The target is the chaperone NapD from Pseudomonadota.

Target sequence: MNITGVLVRALPARFPEALAALRNIAGVEIHAAEEDGGRIVLTLEDGAGYSVEDSLLKVHLIDCISDAALVYQYSDENLMKEMTA

Starting nanobody, numbered sequentially along its chain: QVQLQESGGGLVQAGGSLRLSCAASGRTSDIIVMGWFRQAPGKEREFVAAVLWSSGTTYNADSVKGRFTISRDNAKNTVSLQMNSLKPEDTAVYYCAAKLRGSVGRPGGWYWGQGTQVTVSS

Predicted starting complex, target first:
Amino acid sequence: MNITGVLVRALPARFPEALAALRNIAGVEIHAAEEDGGRIVLTLEDGAGYSVEDSLLKVHLIDCISDAALVYQYSDENLMKEMTA
Amino acid sequence: QVQLQESGGGLVQAGGSLRLSCAASGRTSDIIVMGWFRQAPGKEREFVAAVLWSSGTTYNADSVKGRFTISRDNAKNTVSLQMNSLKPEDTAVYYCAAKLRGSVGRPGGWYWGQGTQVTVSS
Repeated sequence: MNITGVLVRALPARFPEALAALRNIAGVEIHAAEEDGGRIVLTLEDGAGYSVEDSLLKVHLIDCISDAALVYQYSDENLMKEMTA
Repeated sequence: QVQLQESGGGLVQAGGSLRLSCAASGRTSDIIVMGWFRQAPGKEREFVAAVLWSSGTTYNADSVKGRFTISRDNAKNTVSLQMNSLKPEDTAVYYCAAKLRGSVGRPGGWYWGQGTQVTVSS
């Protein structure tokens, strides 16, 4: 299982549009959204026929998203122990 | 800022091939995506292909899948588009485009080249 965390910056004035576009990308799960700051925390997961990198590229192609920084999420303590990874 | 210079456009017969190149200069260390768009007369500009600069992962529009291949050269800050099996419908001005990290309050902002004409004759 490969799960990657991403911090997304979107234009606050187009925030609902950004959320809708993100929801259409396979493997994306939104965990937090703060409209005033234009910040969205999401995860990307590999799936059948697509990778985290495929999804990350699609995130960058969304017109109202200005930045998507890959937050390297190594496993939490349980995941790290399982992966020992 | 970043400046983009396309080359390689021209006239080619249907079924032929053409290779476009785009060189980036300026703030190239901040490039996160490079790609190609095209605009045919009387139509809206449309996405063709893009590459994620960090990994080399690519994505092609359905209309060119299997015929066009985007590639990058990180050392030269150059993206290329190999166009095979060209059709008259591919006739358009092709624009190189780049998206930079933290476009500093400019969401979705692309930097654009001047464009290069590709004409496919039957």

All structures and binding outcomes here are computed; none is measured.

The first mutant puts tyrosine in place of Leu52, in CDR2, and proline in place of Trp110, in CDR3. Both original side chains rest on a target helix, the leucine against Leu56 and Leu57, the tryptophan against Leu61. With these substitutions, affinity will probably fall sharply below that of the starting design. The mutant cannot be placed reliably on NapD. Crowding at position 52 or loss of the broad indole ring could be responsible.

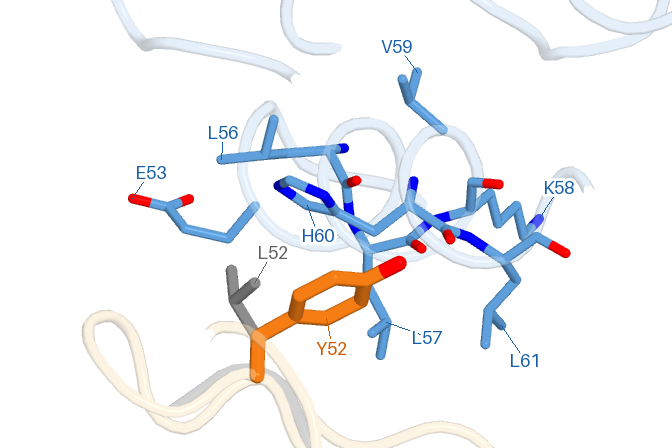
Tyrosine (orange) in place of Leu52 (gray), overlaid on the earlier pose, with target residues including Leu56 and Leu57 in blue. Dashes in these pictures mark polar contacts in a single prediction; the discussion ignores those that don't recur across predictions.

The starting design remains the current lead, and its contact with target Leu56 and Leu57 is now altered alone. Phenylalanine in place of Leu52: a much worse binder, by prediction. No dependable pose emerges. Since phenylalanine is also hydrophobic, the site seems to select for shape as well as greasiness.

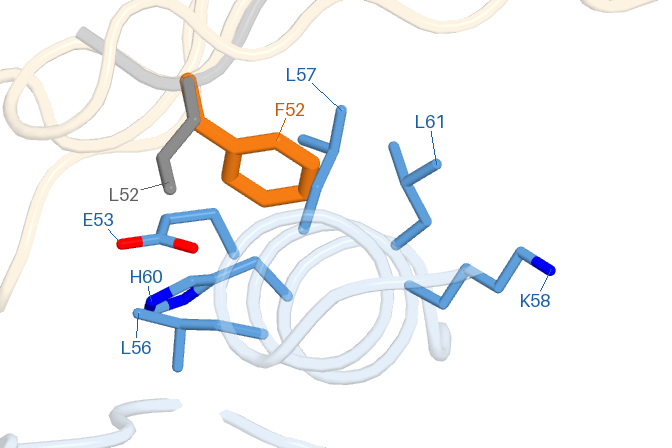
Phenylalanine in place of Leu52, overlaid on the earlier pose beside target Leu56 and Leu57.

Lys99, in CDR3, lies against target His60 and hydrogen-bonds to its backbone. Proline in place of Lys99 produces far looser predicted binding than the current lead shows. The binding mode becomes uncertain. Proline has no amino group to offer the target backbone, and its ring may also distort the loop.

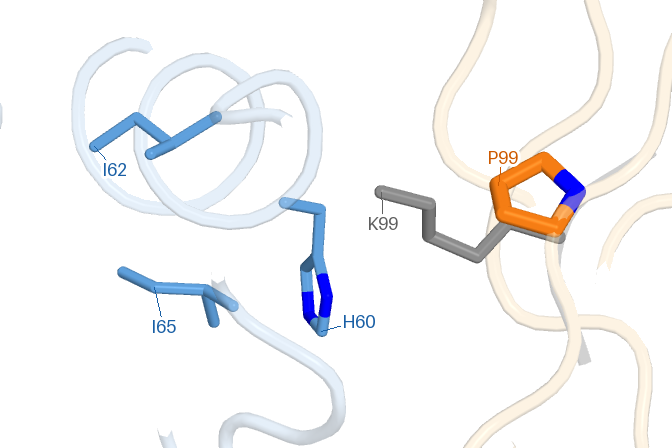
Proline in place of Lys99, overlaid on the earlier pose near target His60, Ile62 and Ile65.

Next come tyrosines in place of Ser103 and Gly108, both in CDR3. The serine grazes target Ser66, while the glycine shares a backbone hydrogen bond with target Asp63. Predicted binding worsens greatly. The complex is too uncertain to show why, although two large rings may be hard for this loop to accommodate.

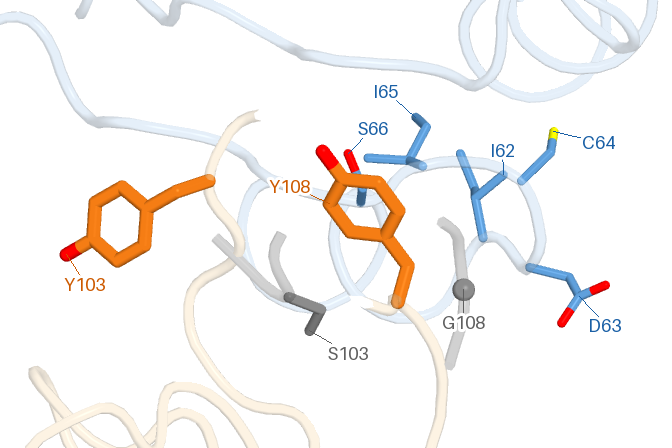
Tyrosines in place of Ser103 and Gly108, overlaid on the earlier pose near target Asp63 and Ser66.

Tyr59, in CDR2, stretches across Leu57, Lys58 and Leu61 of the target helix. With asparagine in place of Tyr59, affinity will probably increase, and this mutant becomes the current lead. Asparagine keeps the leucine contacts and releases the lysine. Binder Ala50 now meets target Leu61, while binder Pro107 leaves target Leu11. The smaller side chain may let CDR2 settle closer to the helix.

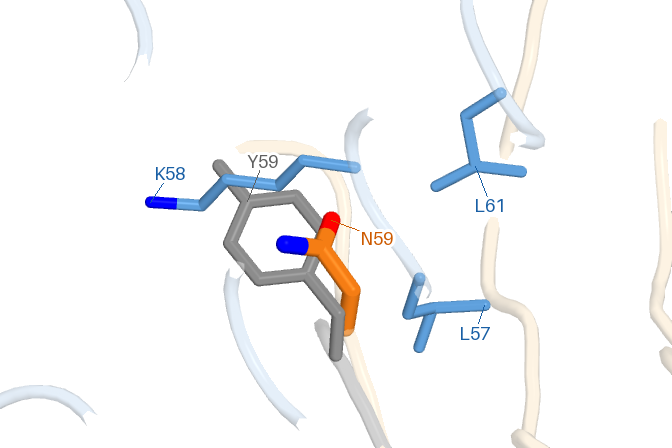
Asparagine in place of Tyr59, beside target Leu57, Lys58 and Leu61.

Val104, in CDR3, has no lasting contact with NapD. Tyrosine in place of Val104: essentially no change in predicted binding, so valine stays. The ring does reach Arg9 and Asp67 on the target's strands, but the cost of ordering a loop or shielding charges from water may cancel the benefit.

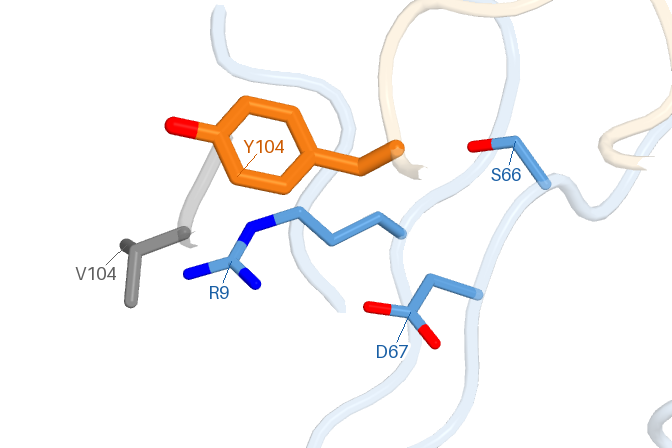
Tyrosine in place of Val104 near target Arg9 and Asp67, with the earlier binder overlaid on the new pose.

Glycine in place of Ala50 removes the CDR2 methyl group that meets target Leu61. Compared with the current lead, this produces much looser modelled binding. The glycine only brushes target Leu57. The methyl probably fills a small gap against the helix, and glycine may also slacken the backbone.

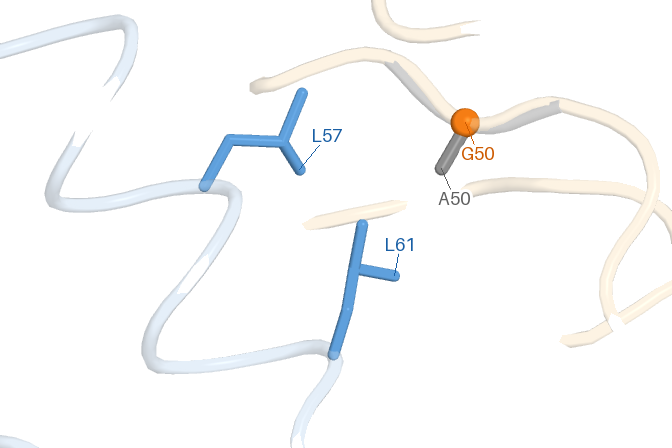
Glycine in place of Ala50, near target Leu57 and Leu61.

Another CDR2 mutant has methionines in place of Val51, which skims target Leu57, and Thr57, which sits against target Glu53 and Asp54. The predicted consequence is that binding worsens. Each methionine keeps its predecessor's partners, so the contacts leave the loss unexplained.

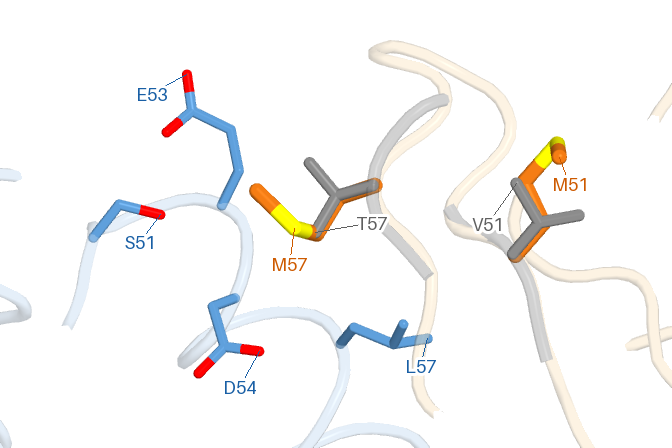
Methionines in place of Val51 and Thr57, near target Glu53, Asp54 and Leu57.

Aspartate in place of Val33, in CDR1, comes with leucine in place of Thr58, in CDR2. The valine nestles against target Leu57 and His60, whereas the threonine hardly reaches Leu57. With both changes, affinity will probably drop steeply. No trustworthy pose results. Burying a carboxylate against a target leucine is a plausible cause, though the other substitution may contribute.

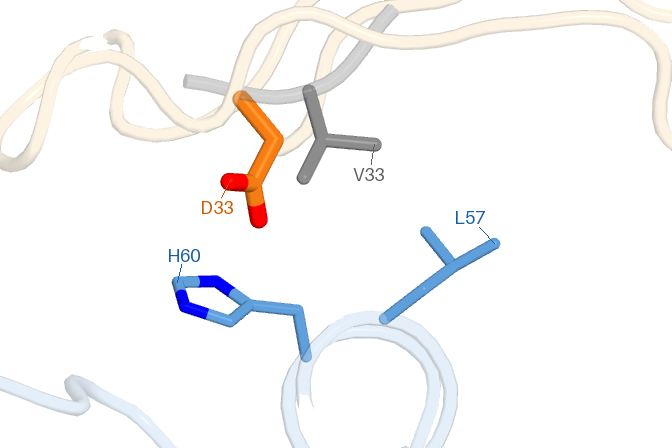
Aspartate in place of Val33, beside target Leu57 and His60.

In CDR2, Ser55 lightly touches target Glu53, and Asn59 lies against target Leu57 and Leu61. Lysine in place of Ser55 with valine in place of Asn59: a far worse binder in the prediction. The lysine meets Glu53, but both Val59 and Ala50 of the binder lack contact with Leu61. Uncovering that leucine may outweigh any attraction between the opposite charges.

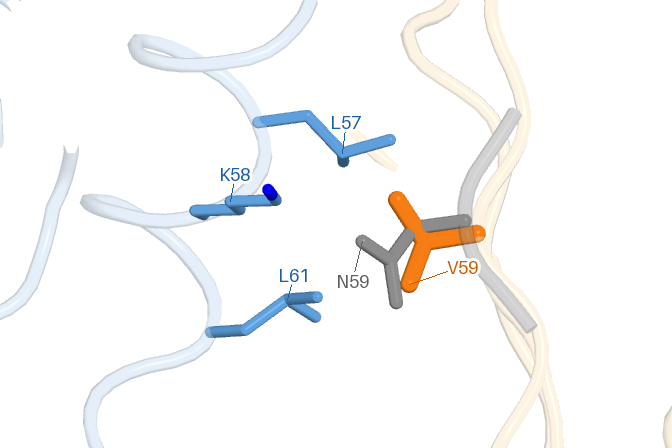
Valine in place of Asn59, beside target Leu57, Lys58 and Leu61.

In the current lead, Ser103 has no steady partner on the target. Leucine in place of Ser103 produces roughly equivalent predicted binding and is not kept. The leucine merely grazes target Ser66, probably burying too little surface to matter.

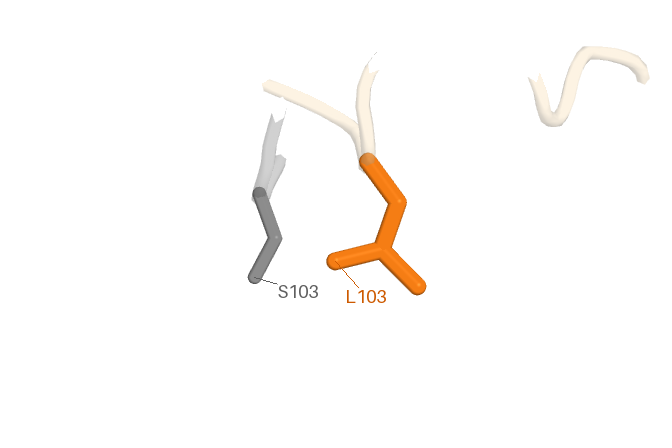
Leucine in place of Ser103, with the earlier binder overlaid on the new pose and no target residue near enough to draw.

Alanine in place of Leu52 shortens a side chain that now lies against target Glu53 and Leu57. Computed binding worsens severely. Only a faint touch on Leu57 survives, suggesting that alanine leaves a hollow. Taken with the phenylalanine result, this points to narrow limits on size.

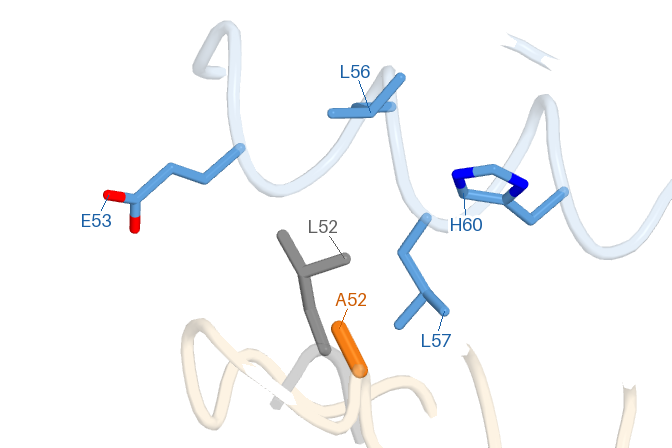
Alanine in place of Leu52, near target Glu53, Leu56 and Leu57.

Leucine in place of Asn59 is paired with aspartate in place of Gly108. The asparagine contacts target Leu57 and Leu61, and the glycine now skirts target Ile65 and Ser66. In this event, affinity will probably decrease greatly. The new leucine contacts target Lys58 and Leu61, giving up Leu57, while the aspartate also comes within reach of target Asp63. Shifted packing, charge repulsion or the loss of glycine's flexibility could each play a part.

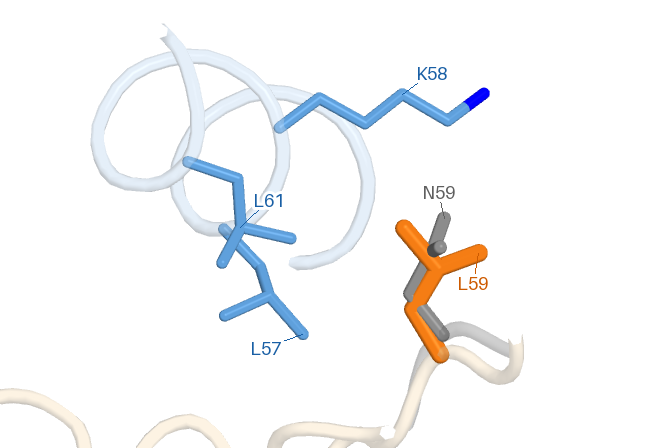
Leucine in place of Asn59, beside target Leu57, Lys58 and Leu61.

Ile32, in CDR1, leans on target His60, while Gly105, in CDR3, makes no persistent contact. Valine in place of Ile32 with serine in place of Gly105: a better predicted binder, and both substitutions pass into the current lead. The valine touches His60 only lightly and the serine finds no steady partner, so the contacts neither explain the gain nor assign it to either change.

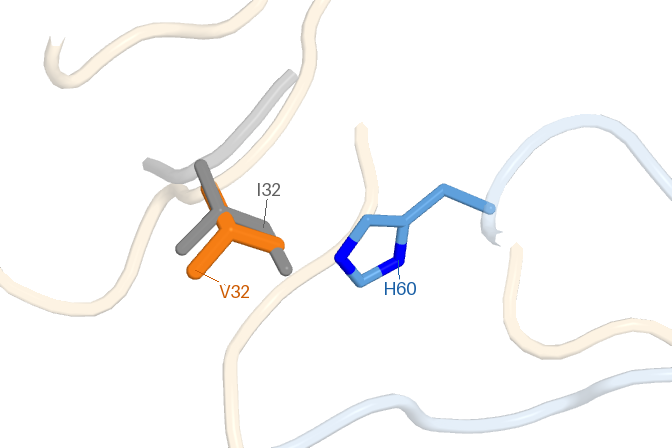
Valine in place of Ile32, beside target His60.

Asparagine in place of Ser55 and valine in place of Gly109, in CDR3, alter residues that just reach target Glu53 and Ser66, respectively. Against the current lead, they produce much looser predicted binding. The asparagine settles against Glu53 and binder Val32 against target His60, but Val109 has no stable contact. A branched side chain may strain CDR3 here, although the asparagine cannot be cleared of blame.

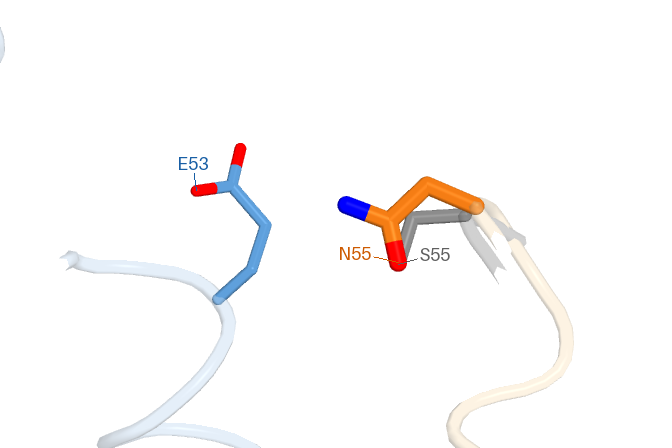
Asparagine in place of Ser55, beside target Glu53.

The next mutant has leucine in place of Val33, which contacts target Leu57 and His60, and tyrosine in place of Gly108, which brushes target Asp63, Ile65 and Ser66. Binding is predicted to worsen greatly. The leucine keeps the valine's partners, the tyrosine reaches target Leu11, and binder Val32 closes on His60, yet binder Ala50 parts from target Leu61. Added bulk at either site may lever the binder out of its close fit.

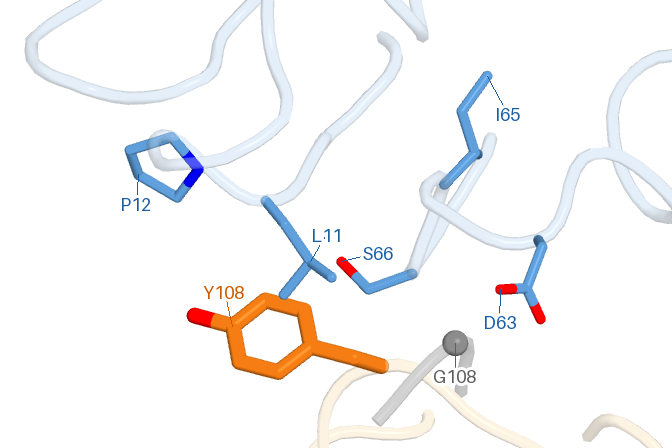
Tyrosine in place of Gly108, near target Leu11, Asp63, Ile65 and Ser66.

Leu52 of the current lead fits against target Glu53, Leu56 and Leu57. With isoleucine in place of Leu52, affinity will probably plunge. The mutant has no well-defined position on NapD. Because the two side chains are isomers, the likely difficulty is branching next to the backbone, which changes shape without changing volume.

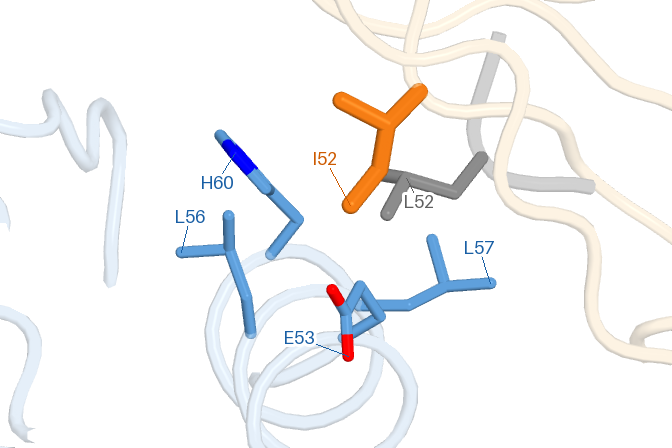
Isoleucine in place of Leu52, near target Glu53, Leu56 and Leu57.

Binder Gly109 makes only glancing contact with target Ser66. Alanine in place of Gly109: a better binder by prediction, and it becomes the current lead. The alanine's own contact stays faint, but binder Lys99 gains a further hydrogen bond to target His60 and rests against Ser66, while binder Val32 also meets His60. A methyl group may steady CDR3 in a useful conformation without the bulk of valine.

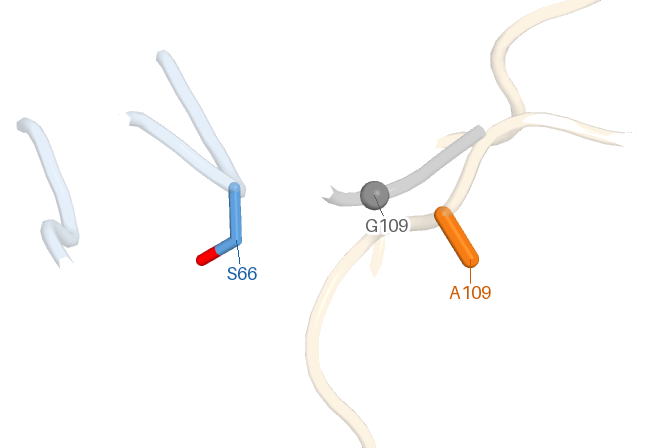
Alanine in place of Gly109, near target Ser66.

This mutant is the best design overall and is predicted to bind far better than the starting nanobody. It carries valine in place of Ile32, asparagine in place of Tyr59, serine in place of Gly105 and alanine in place of Gly109.

Final sequence: QVQLQESGGGLVQAGGSLRLSCAASGRTSDIVVMGWFRQAPGKEREFVAAVLWSSGTTNNADSVKGRFTISRDNAKNTVSLQMNSLKPEDTAVYYCAAKLRGSVSRPGAWYWGQGTQVTVSS

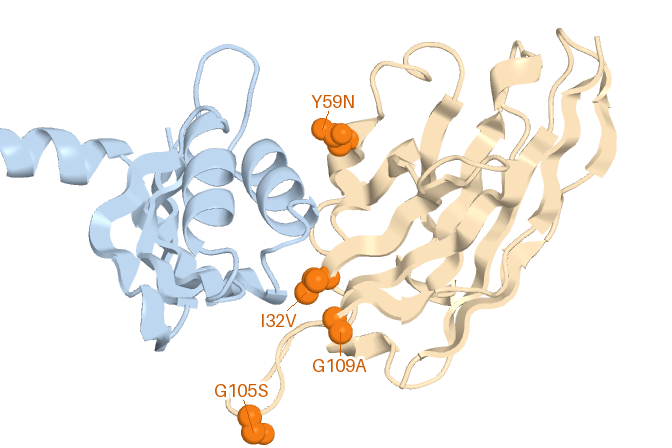
The final complex, with NapD pale blue, the binder pale orange and side chains that differ from the start as orange spheres.

The predictions favor a binder that closely covers the NapD helix bearing Leu56, Leu57, His60 and Leu61. Binder Val32 and Val33 meet the histidine, while Phe47, Ala50 and Trp110 gather around Leu61. Position 52 calls for leucine, position 50 for alanine over glycine, and position 59 for compact asparagine over tyrosine; in the final complex that asparagine rests on target Leu57. Small polar Ser55 and Thr57 of the binder face the helix's acidic end.

Beside this patch, the predictions favor a CDR3 that supplies hydrogen bonds. Lys99 bonds to target His60 and the backbone of Ile65, the backbones of Gly102 and Gly108 to target Asp67, and that of Ser103 to target Arg9. Alanine at 109 appears to support this arrangement, whereas the larger side chains tried alone at 103 and 104 add nothing. The clearest things to avoid are reshaping Leu52, trimming Ala50 and putting proline at 99. Charge or extra bulk at 33 and 108, and valine or leucine at 59, also look unfavorable, though that evidence comes only from paired substitutions.